# Interface mutations in a minibinder against a START-like domain

The target is a START-like domain-containing protein from Bacteroidota.

Target sequence: MSKKQLYTLEYPVRCSPTILYDFLATSSGLQEWFADKVDDEDGTFSFSWNGSEDTAEVLDQEEEKFIRFHWSHAPKDEYFEFAIEKSEVTNQTILVIKDFAEKKEIKDQSMLWDHQVKDLFHRLGN

Starting minibinder sequence: NPPANSSKSSFVRRYMGYLLQEYRDARDPAEREKRKNKAREYLAENASYLSPEDVELFRKILESEQ

The predicted pose of the binder on its target:
Amino acid sequence: MSKKQLYTLEYPVRCSPTILYDFLATSSGLQEWFADKVDDEDGTFSFSWNGSEDTAEVLDQEEEKFIRFHWSHAPKDEYFEFAIEKSEVTNQTILVIKDFAEKKEIKDQSMLWDHQVKDLFHRLGN
Amino acid sequence: NPPANSSKSSFVRRYMGYLLQEYRDARDPAEREKRKNKAREYLAENASYLSPEDVELFRKILESEQ
Repeated sequence: MSKKQLYTLEYPVRCSPTILYDFLATSSGLQEWFADKVDDEDGTFSFSWNGSEDTAEVLDQEEEKFIRFHWSHAPKDEYFEFAIEKSEVTNQTILVIKDFAEKKEIKDQSMLWDHQVKDLFHRLGN
Repeated sequence: NPPANSSKSSFVRRYMGYLLQEYRDARDPAEREKRKNKAREYLAENASYLSPEDVELFRKILESEQ
């Protein structure tokens, strides 16, 4: 079985960390851009697209900094993460996404993230 | 316990969501049909990563809209 590798995407955004974190780390926020329906029960998130459901557990989080998820049925060393950083050069807020995929699939996975992040930023007024 | 490779199913599910949204957002009938066919092809190619119930869910959506 091919091993997935970690990849990182960065998206500059004009948004306060407080507002951005709400869209990244709450069920109501994630429902605006990431999935059609989102529920959070004690750190177990359910996400659905067109009625098809998946679950992920929160592995770690820090307000206004990051939230890391593990898809319930993925290998234990895989996760996806939304982090909020500040550019030392431009002083802009940066959304940083970390995810796992096979090398040959990273381009397709990145294109989907680009689309979803574009939707997120549109919702944020960017 | 589900297979260790189930994270591909999460991506397939997300991408079907994107394809169906693109299909629903199309206003031009020819473009709408093109996007519907793209979603059908993707589902057929990736059905093995989804439960039979999920495949039927997506298939019904694609069949119910003309």

All complexes described here are computed models, and the binding outcomes drawn from them are predictions rather than measurements.

## Helix 1 and its flanking contacts

With L20F/Q21K in place, the first candidate is predicted to outbind the starting design. Both mutations lie in binder helix 1. F20 rests against target N50, as the leucine did, while K21 forms a salt bridge with target D119 where the glutamine had no lasting partner. Binder Y18 also gains a hydrogen bond to target H115. The new charge pair and the broader ring may both contribute, but their effects are not separated. This candidate becomes the current lead.

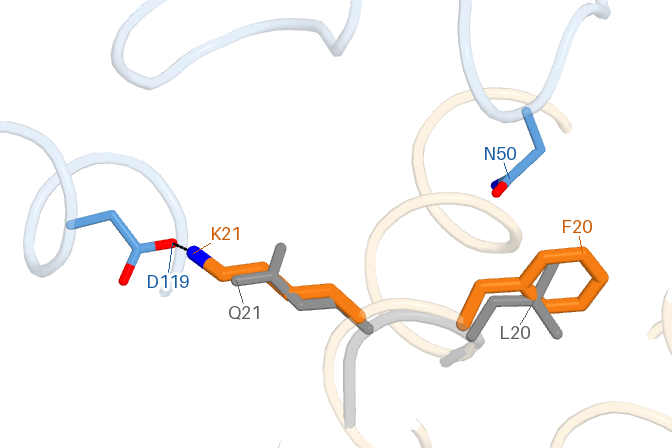
L20F/Q21K beside target N50 and D119, with old side chains in gray, new ones in orange and target residues in blue. The close-ups each come from a single predicted structure, whose polar contacts are dashed; only those that persist from model to model count as bonds in the text.

In the N5L/S7M candidate, predicted recognition of the target is poorer than in the current lead. Position 5, in the binder's N-terminal loop, finds no stable partner with either residue. S7 only grazes target K4, A74 and E78, whereas M7 lies against K4 and P75 and hydrogen-bonds to K4 through its backbone. These added contacts do not explain the decline, and the pair is dropped.

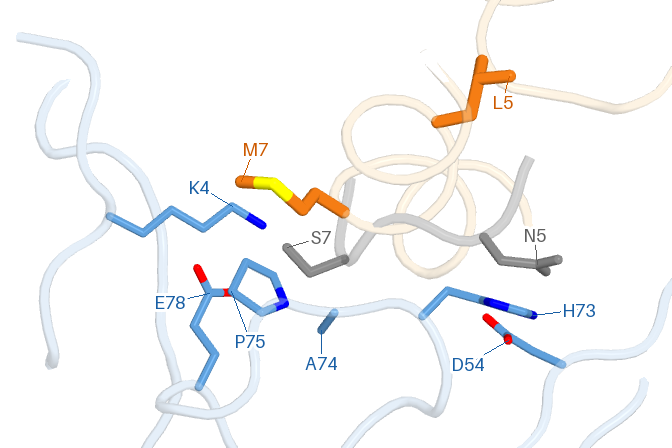
N5L/S7M with target K4, H73, A74, P75 and E78.

N5L/D54L likely gives a far looser binder than the current lead. The model cannot place this candidate on the target reliably, so its contacts are unknown. In the lead, binder D54 in helix 3 hydrogen-bonds to target S52, which a leucine side chain cannot do. Losing that bond is a plausible cause, although N5L may share the blame.

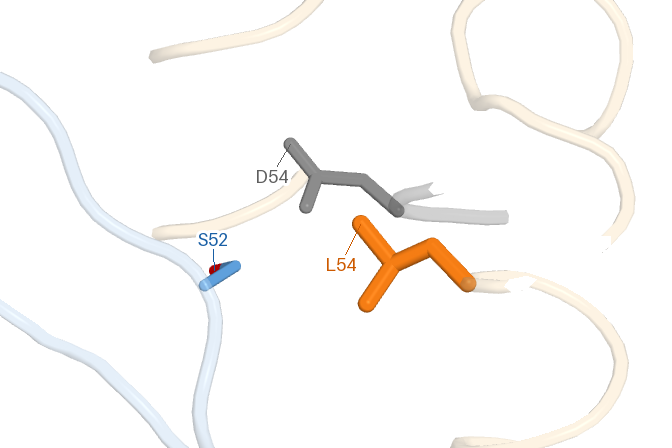
Binder mutation D54L beside target S52.

Relative to the current lead, R13S/R14Q makes the predicted interaction much weaker, and no dependable binding arrangement emerges. In the lead's helix 1, R13 lies along target W49, S52, E53 and D54, with a hydrogen bond to S52 and a salt bridge to D54. Binder R14 contacts target F34, W49, L112 and W113 and hydrogen-bonds to Q116. Shorter, neutral residues presumably cannot reproduce arginine's combination of reach, charge and hydrogen bonding.

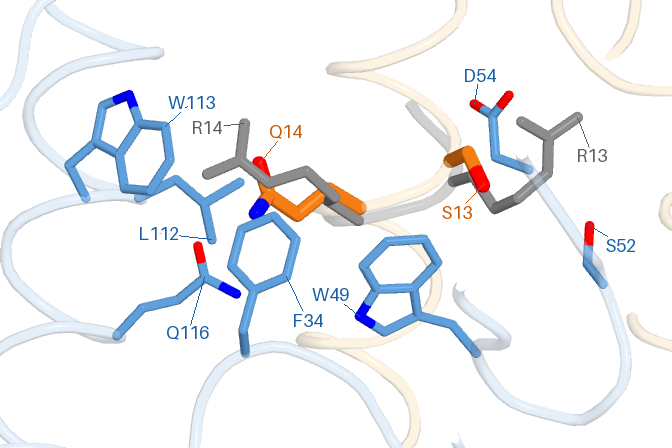
R13S/R14Q superimposed on the lead's pose, with target F34, W49, S52, D54, L112, W113 and Q116.

## The N-terminal loop and the first turns of helix 1

In this model, K8Y/F11Y appears to leave the binder no better or worse at binding the target. In the loop, Y8 stays against target E105 but lacks the lysine's salt bridge. In helix 1, Y11 keeps the phenylalanine's contacts with target Q109 and L112 and hydrogen-bonds to the backbone of D108. A loss and a gain may cancel, or both may be unimportant. The current lead stands.

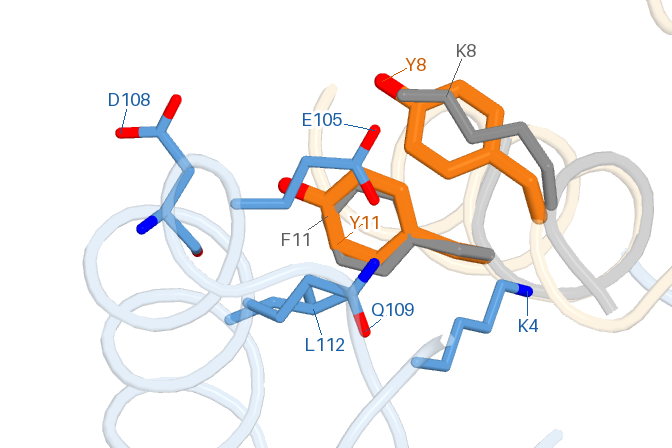
K8Y/F11Y with target E105, D108, Q109 and L112.

The N5G/F11Y candidate is expected to roughly keep the affinity of the current lead. G5 makes a backbone-to-backbone hydrogen bond with target H73, and binder P2 settles against the same histidine, perhaps because glycine lets the loop bend. Y11 again meets target Q109 and L112, this time without the bond to D108. The extra loop contacts bring no evident net benefit, and the pair is not adopted.

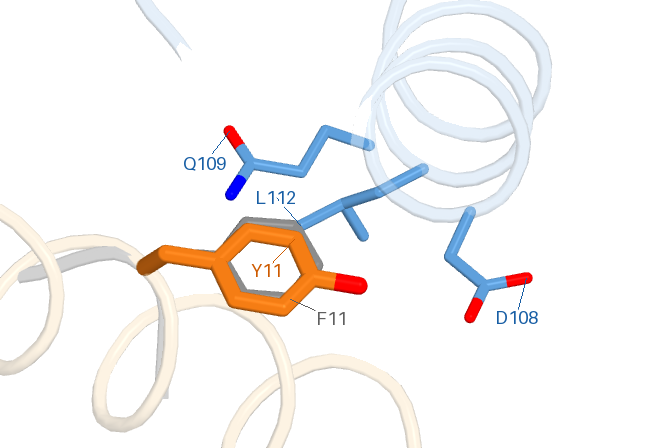
F11Y near target D108, Q109 and L112.

With S6Q/M16L in place, the modelled binder appears to match the current lead, which is retained. Q6 turns a glancing contact with target H73 into closer packing and a backbone hydrogen bond, while L16, like the methionine, only skims target N50. Binder K21 loses its salt bridge to target D119, and binder L57 leaves target S52. Either the loop compensates, or these contacts are not decisive.

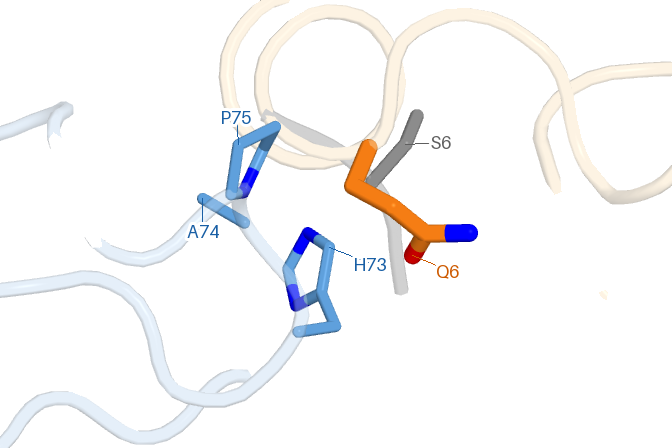
S6Q with target H73, A74 and P75.

## The target-facing side of helix 1

In the Y18I/F20M candidate, computed recognition is far poorer than in the current lead. I18 still touches target L112 and H115 but loses the tyrosine's hydrogen bond to H115, which now bonds to binder E22. M20 remains against target N50. Elsewhere, binder Y15 parts from target L112, and binder L57 from target S52. Removing both aromatic rings probably loosens the fit beyond the mutated sites.

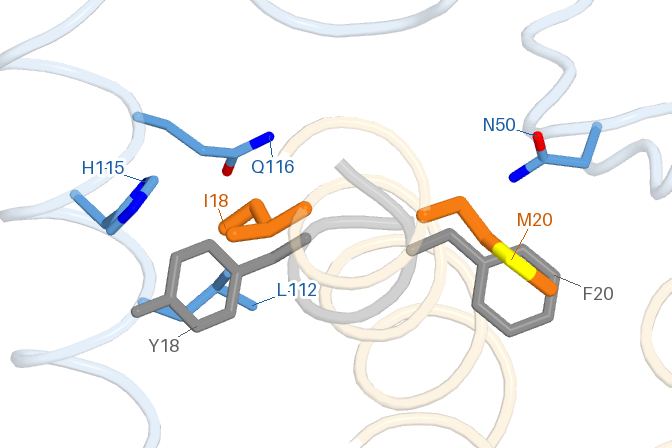
Y18I/F20M with target N50, L112, H115 and Q116.

Y15F/F20H is predicted to bind more loosely than the current lead. F15 preserves the tyrosine's packing against target M111 and L112. H20 stays beside target N50 and adds a hydrogen bond to it, but binder R24 loses its own bond to N50, and binder R13 loses contact with target E53. The histidine may simply displace an existing partner of N50, though a cost from removing the Y15 hydroxyl cannot be excluded.

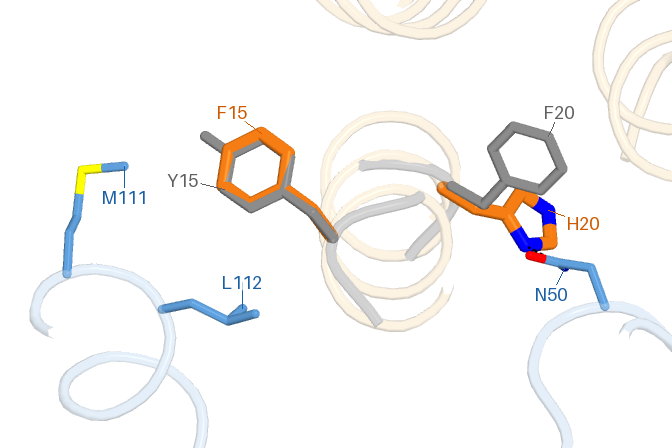
Y15F/F20H alongside target N50, M111 and L112.

Relative to the current lead, R13K/F20W weakens the modelled interaction. K13 keeps the salt bridge to target D54 and bonds to the backbone of E53, but gives up the contact with W49 and the hydrogen bond to S52. W20 still meets target N50, while binder R24 again loses its bond there. Charge alone may not replace arginine's flat guanidinium group, and the bulky indole may carry its own penalty.

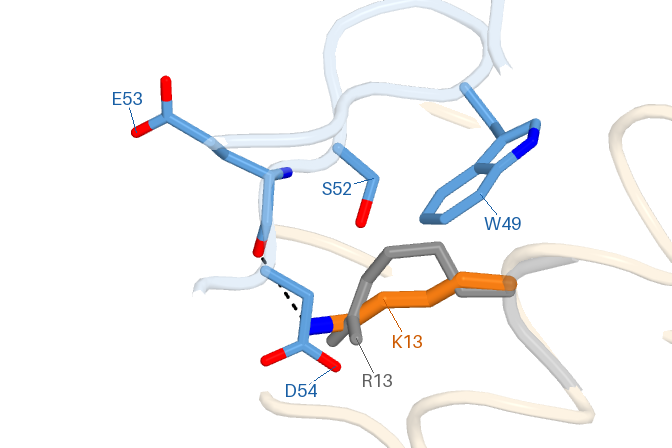
R13K with target W49, S52, E53 and D54.

In this model, N5K/S10G appears to leave the binder worse at binding the target. K5, like the asparagine, makes no persistent contact. Binder S10 hydrogen-bonds to target D54 and sits against W71, whereas G10 retains only a faint contact with that aspartate. The decline plausibly reflects removal of the small polar side chain, and glycine may also destabilize the beginning of helix 1.

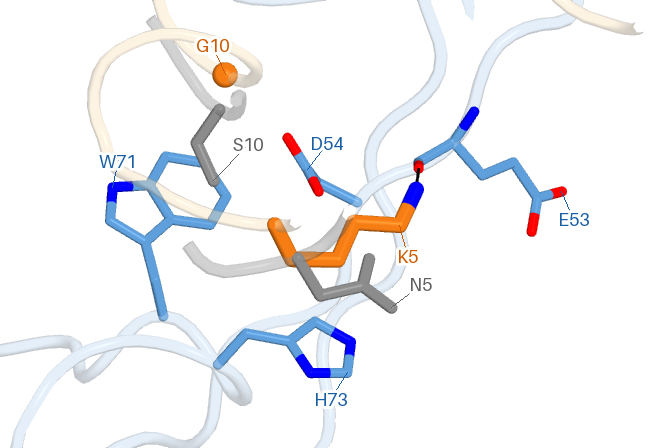
N5K/S10G with target E53, D54, W71 and H73.

The G17V/Y18H candidate is expected to lose much of the current lead's affinity. Its placement on the target is too uncertain for contacts to be read. In the lead, G17 lies just within reach of target W49 and N50, so a branched valine might crowd them. Histidine might also fail to reproduce the fit of Y18 against target L112 and H115.

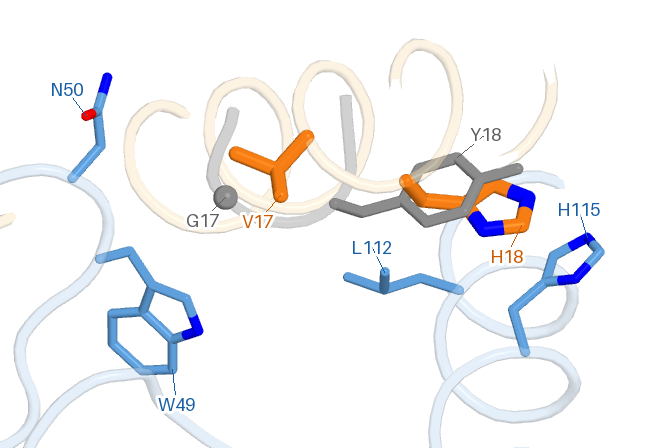
G17V/Y18H with target W49, N50, L112 and H115.

## Loop and helix contacts around target E105 and L112

With K8R/D54H in place, the binder is predicted to underperform the current lead. R8 only brushes target E105 and D108, without the lysine's salt bridge, and H54 touches target S52 without the aspartate's hydrogen bond. Binder S10 moves from target W71 to H73, while binder R13 loses its W49 contact and its bond to S52. A new salt bridge between binder R24 and target D36 apparently fails to offset these disturbances.

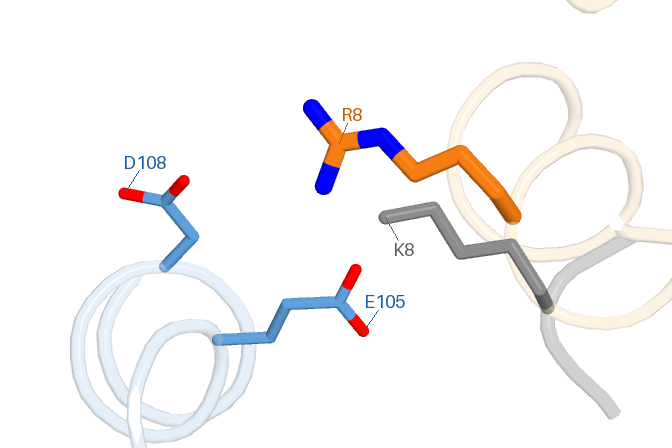
K8R near target E105 and D108.

In the Y15I/M16H candidate, predicted recognition falls far below that of the current lead. I15 reaches target L112 but no longer M111, and H16 stays marginal to target N50. The binder shifts on the target, separating its R13 from target E53 and breaking the bridge from its K21 to target D119. A ring at position 15 may help seat the helix, although M16H could also drive the shift.

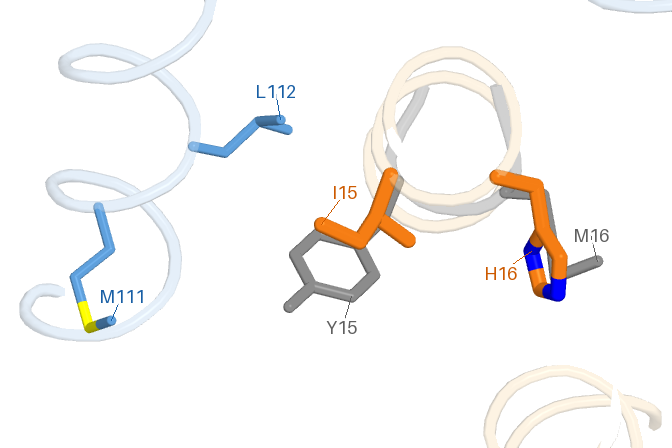
Y15I/M16H with target M111 and L112.

S7Q/K8R likely yields a looser binder than the current lead, according to the model. Q7 lies against target K4 and hydrogen-bonds to it and to the backbone of F100. R8 keeps the salt bridge to target E105 here, and binder S6 gains a bond to the backbone of target H73. The contacts do not account for the result, although ordering and desolvating a flexible loop can cost more than new bonds return.

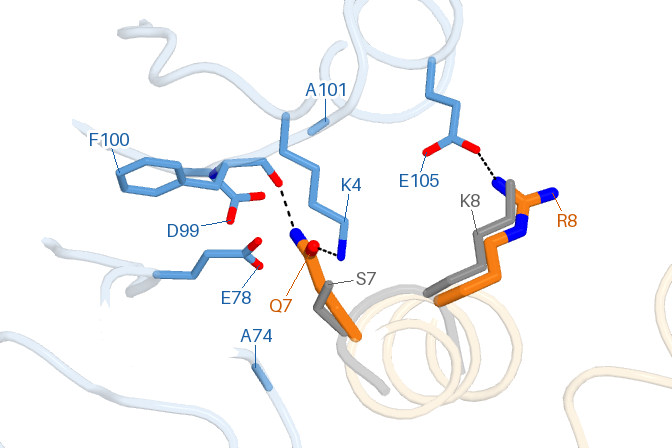
S7Q/K8R with target residues including K4, F100 and E105.

Relative to the current lead, S6P/F11Y makes the predicted interaction stronger. P6 gives up the serine's slight contact with target H73, and Y11 rests against target Q109 and L112, so no new contact explains the gain. Because the earlier F11Y candidates only match the lead, one reasonable inference is that proline helps by restricting the loop's motion, possibly in concert with the tyrosine. S6P is not tested alone, however. Both mutations are carried forward into the new current lead.

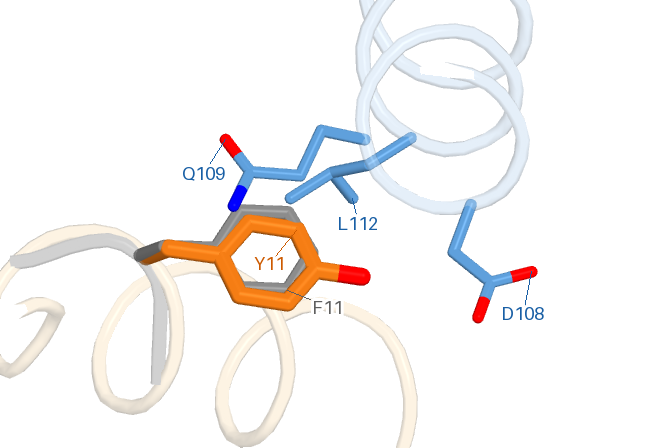
F11Y beside target D108, Q109 and L112.

In this model, R14I/Y18H appears to leave the binder far worse at binding than the current lead. I14 contacts target F34, W49, L112 and Q116 but loses W113 and the arginine's hydrogen bond to Q116. H18 bonds to Q116 and still touches H115, yet gives up L112 and the bond to H115. Binder P6 gains a backbone bond to target H73, while binder F58 leaves target N50. The shorter side chains probably fill this largely aromatic and aliphatic patch less completely, and neither is kept.

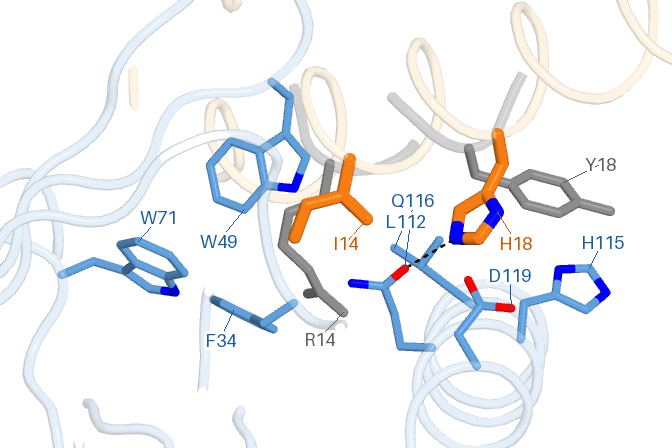
R14I/Y18H with target F34, W49, L112, H115 and Q116.

## The interface as a whole

The best design overall carries S6P/F11Y/L20F/Q21K. It is predicted to bind better than the starting design, and its interface is modelled with confidence.

Final sequence: NPPANPSKSSYVRRYMGYLFKEYRDARDPAEREKRKNKAREYLAENASYLSPEDVELFRKILESEQ

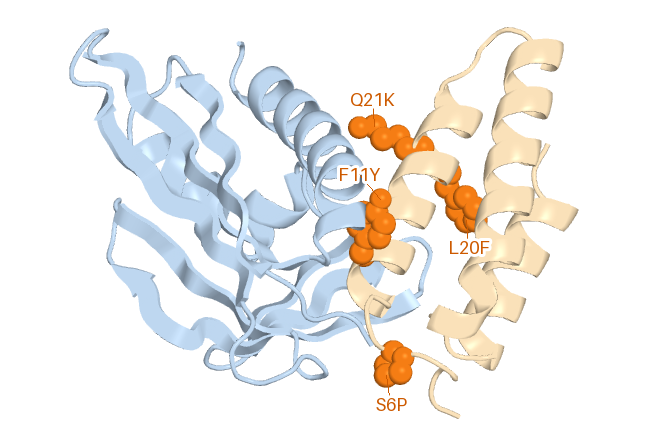
The final complex, with the target in pale blue, the binder in pale orange and side chains that differ from the start as orange spheres.

The predictions favor a binder that engages this target mainly through helix 1, although paired mutations make each single-position preference an inference. At the core, they favor arginine at 13 to span target W49 through D54, arginine at 14 to lie against F34, W49, L112 and W113 while bonding to Q116, and tyrosine at 18 for L112 and H115. Aromatic rings at binder positions 11 and 15 complete the packing around target L112, and serine at 10 supplies a small hydrogen-bonding partner for target D54.

At the edges, the favored design pairs phenylalanine at 20, against target N50, with lysine at 21, facing target D119. It preserves the hydrogen bonds from binder R24 to target N50 and from binder D54 to target S52. In the loop it carries proline at 6 and retains serine at 7 and lysine at 8, although tyrosine at 8 is tolerated alongside F11Y.

The predictions most strongly disfavor candidates that replace R14 or Y18, or that carry Y15I/M16H or N5L/D54L. Those with lysine at 13, glycine at 10, valine at 17, arginine at 8, histidine at 54, a longer side chain at 7, or methionine, histidine or tryptophan at 20 also fall behind. Extra loop contacts are a poor guide to predicted affinity, since no candidate that gains them improves on the lead.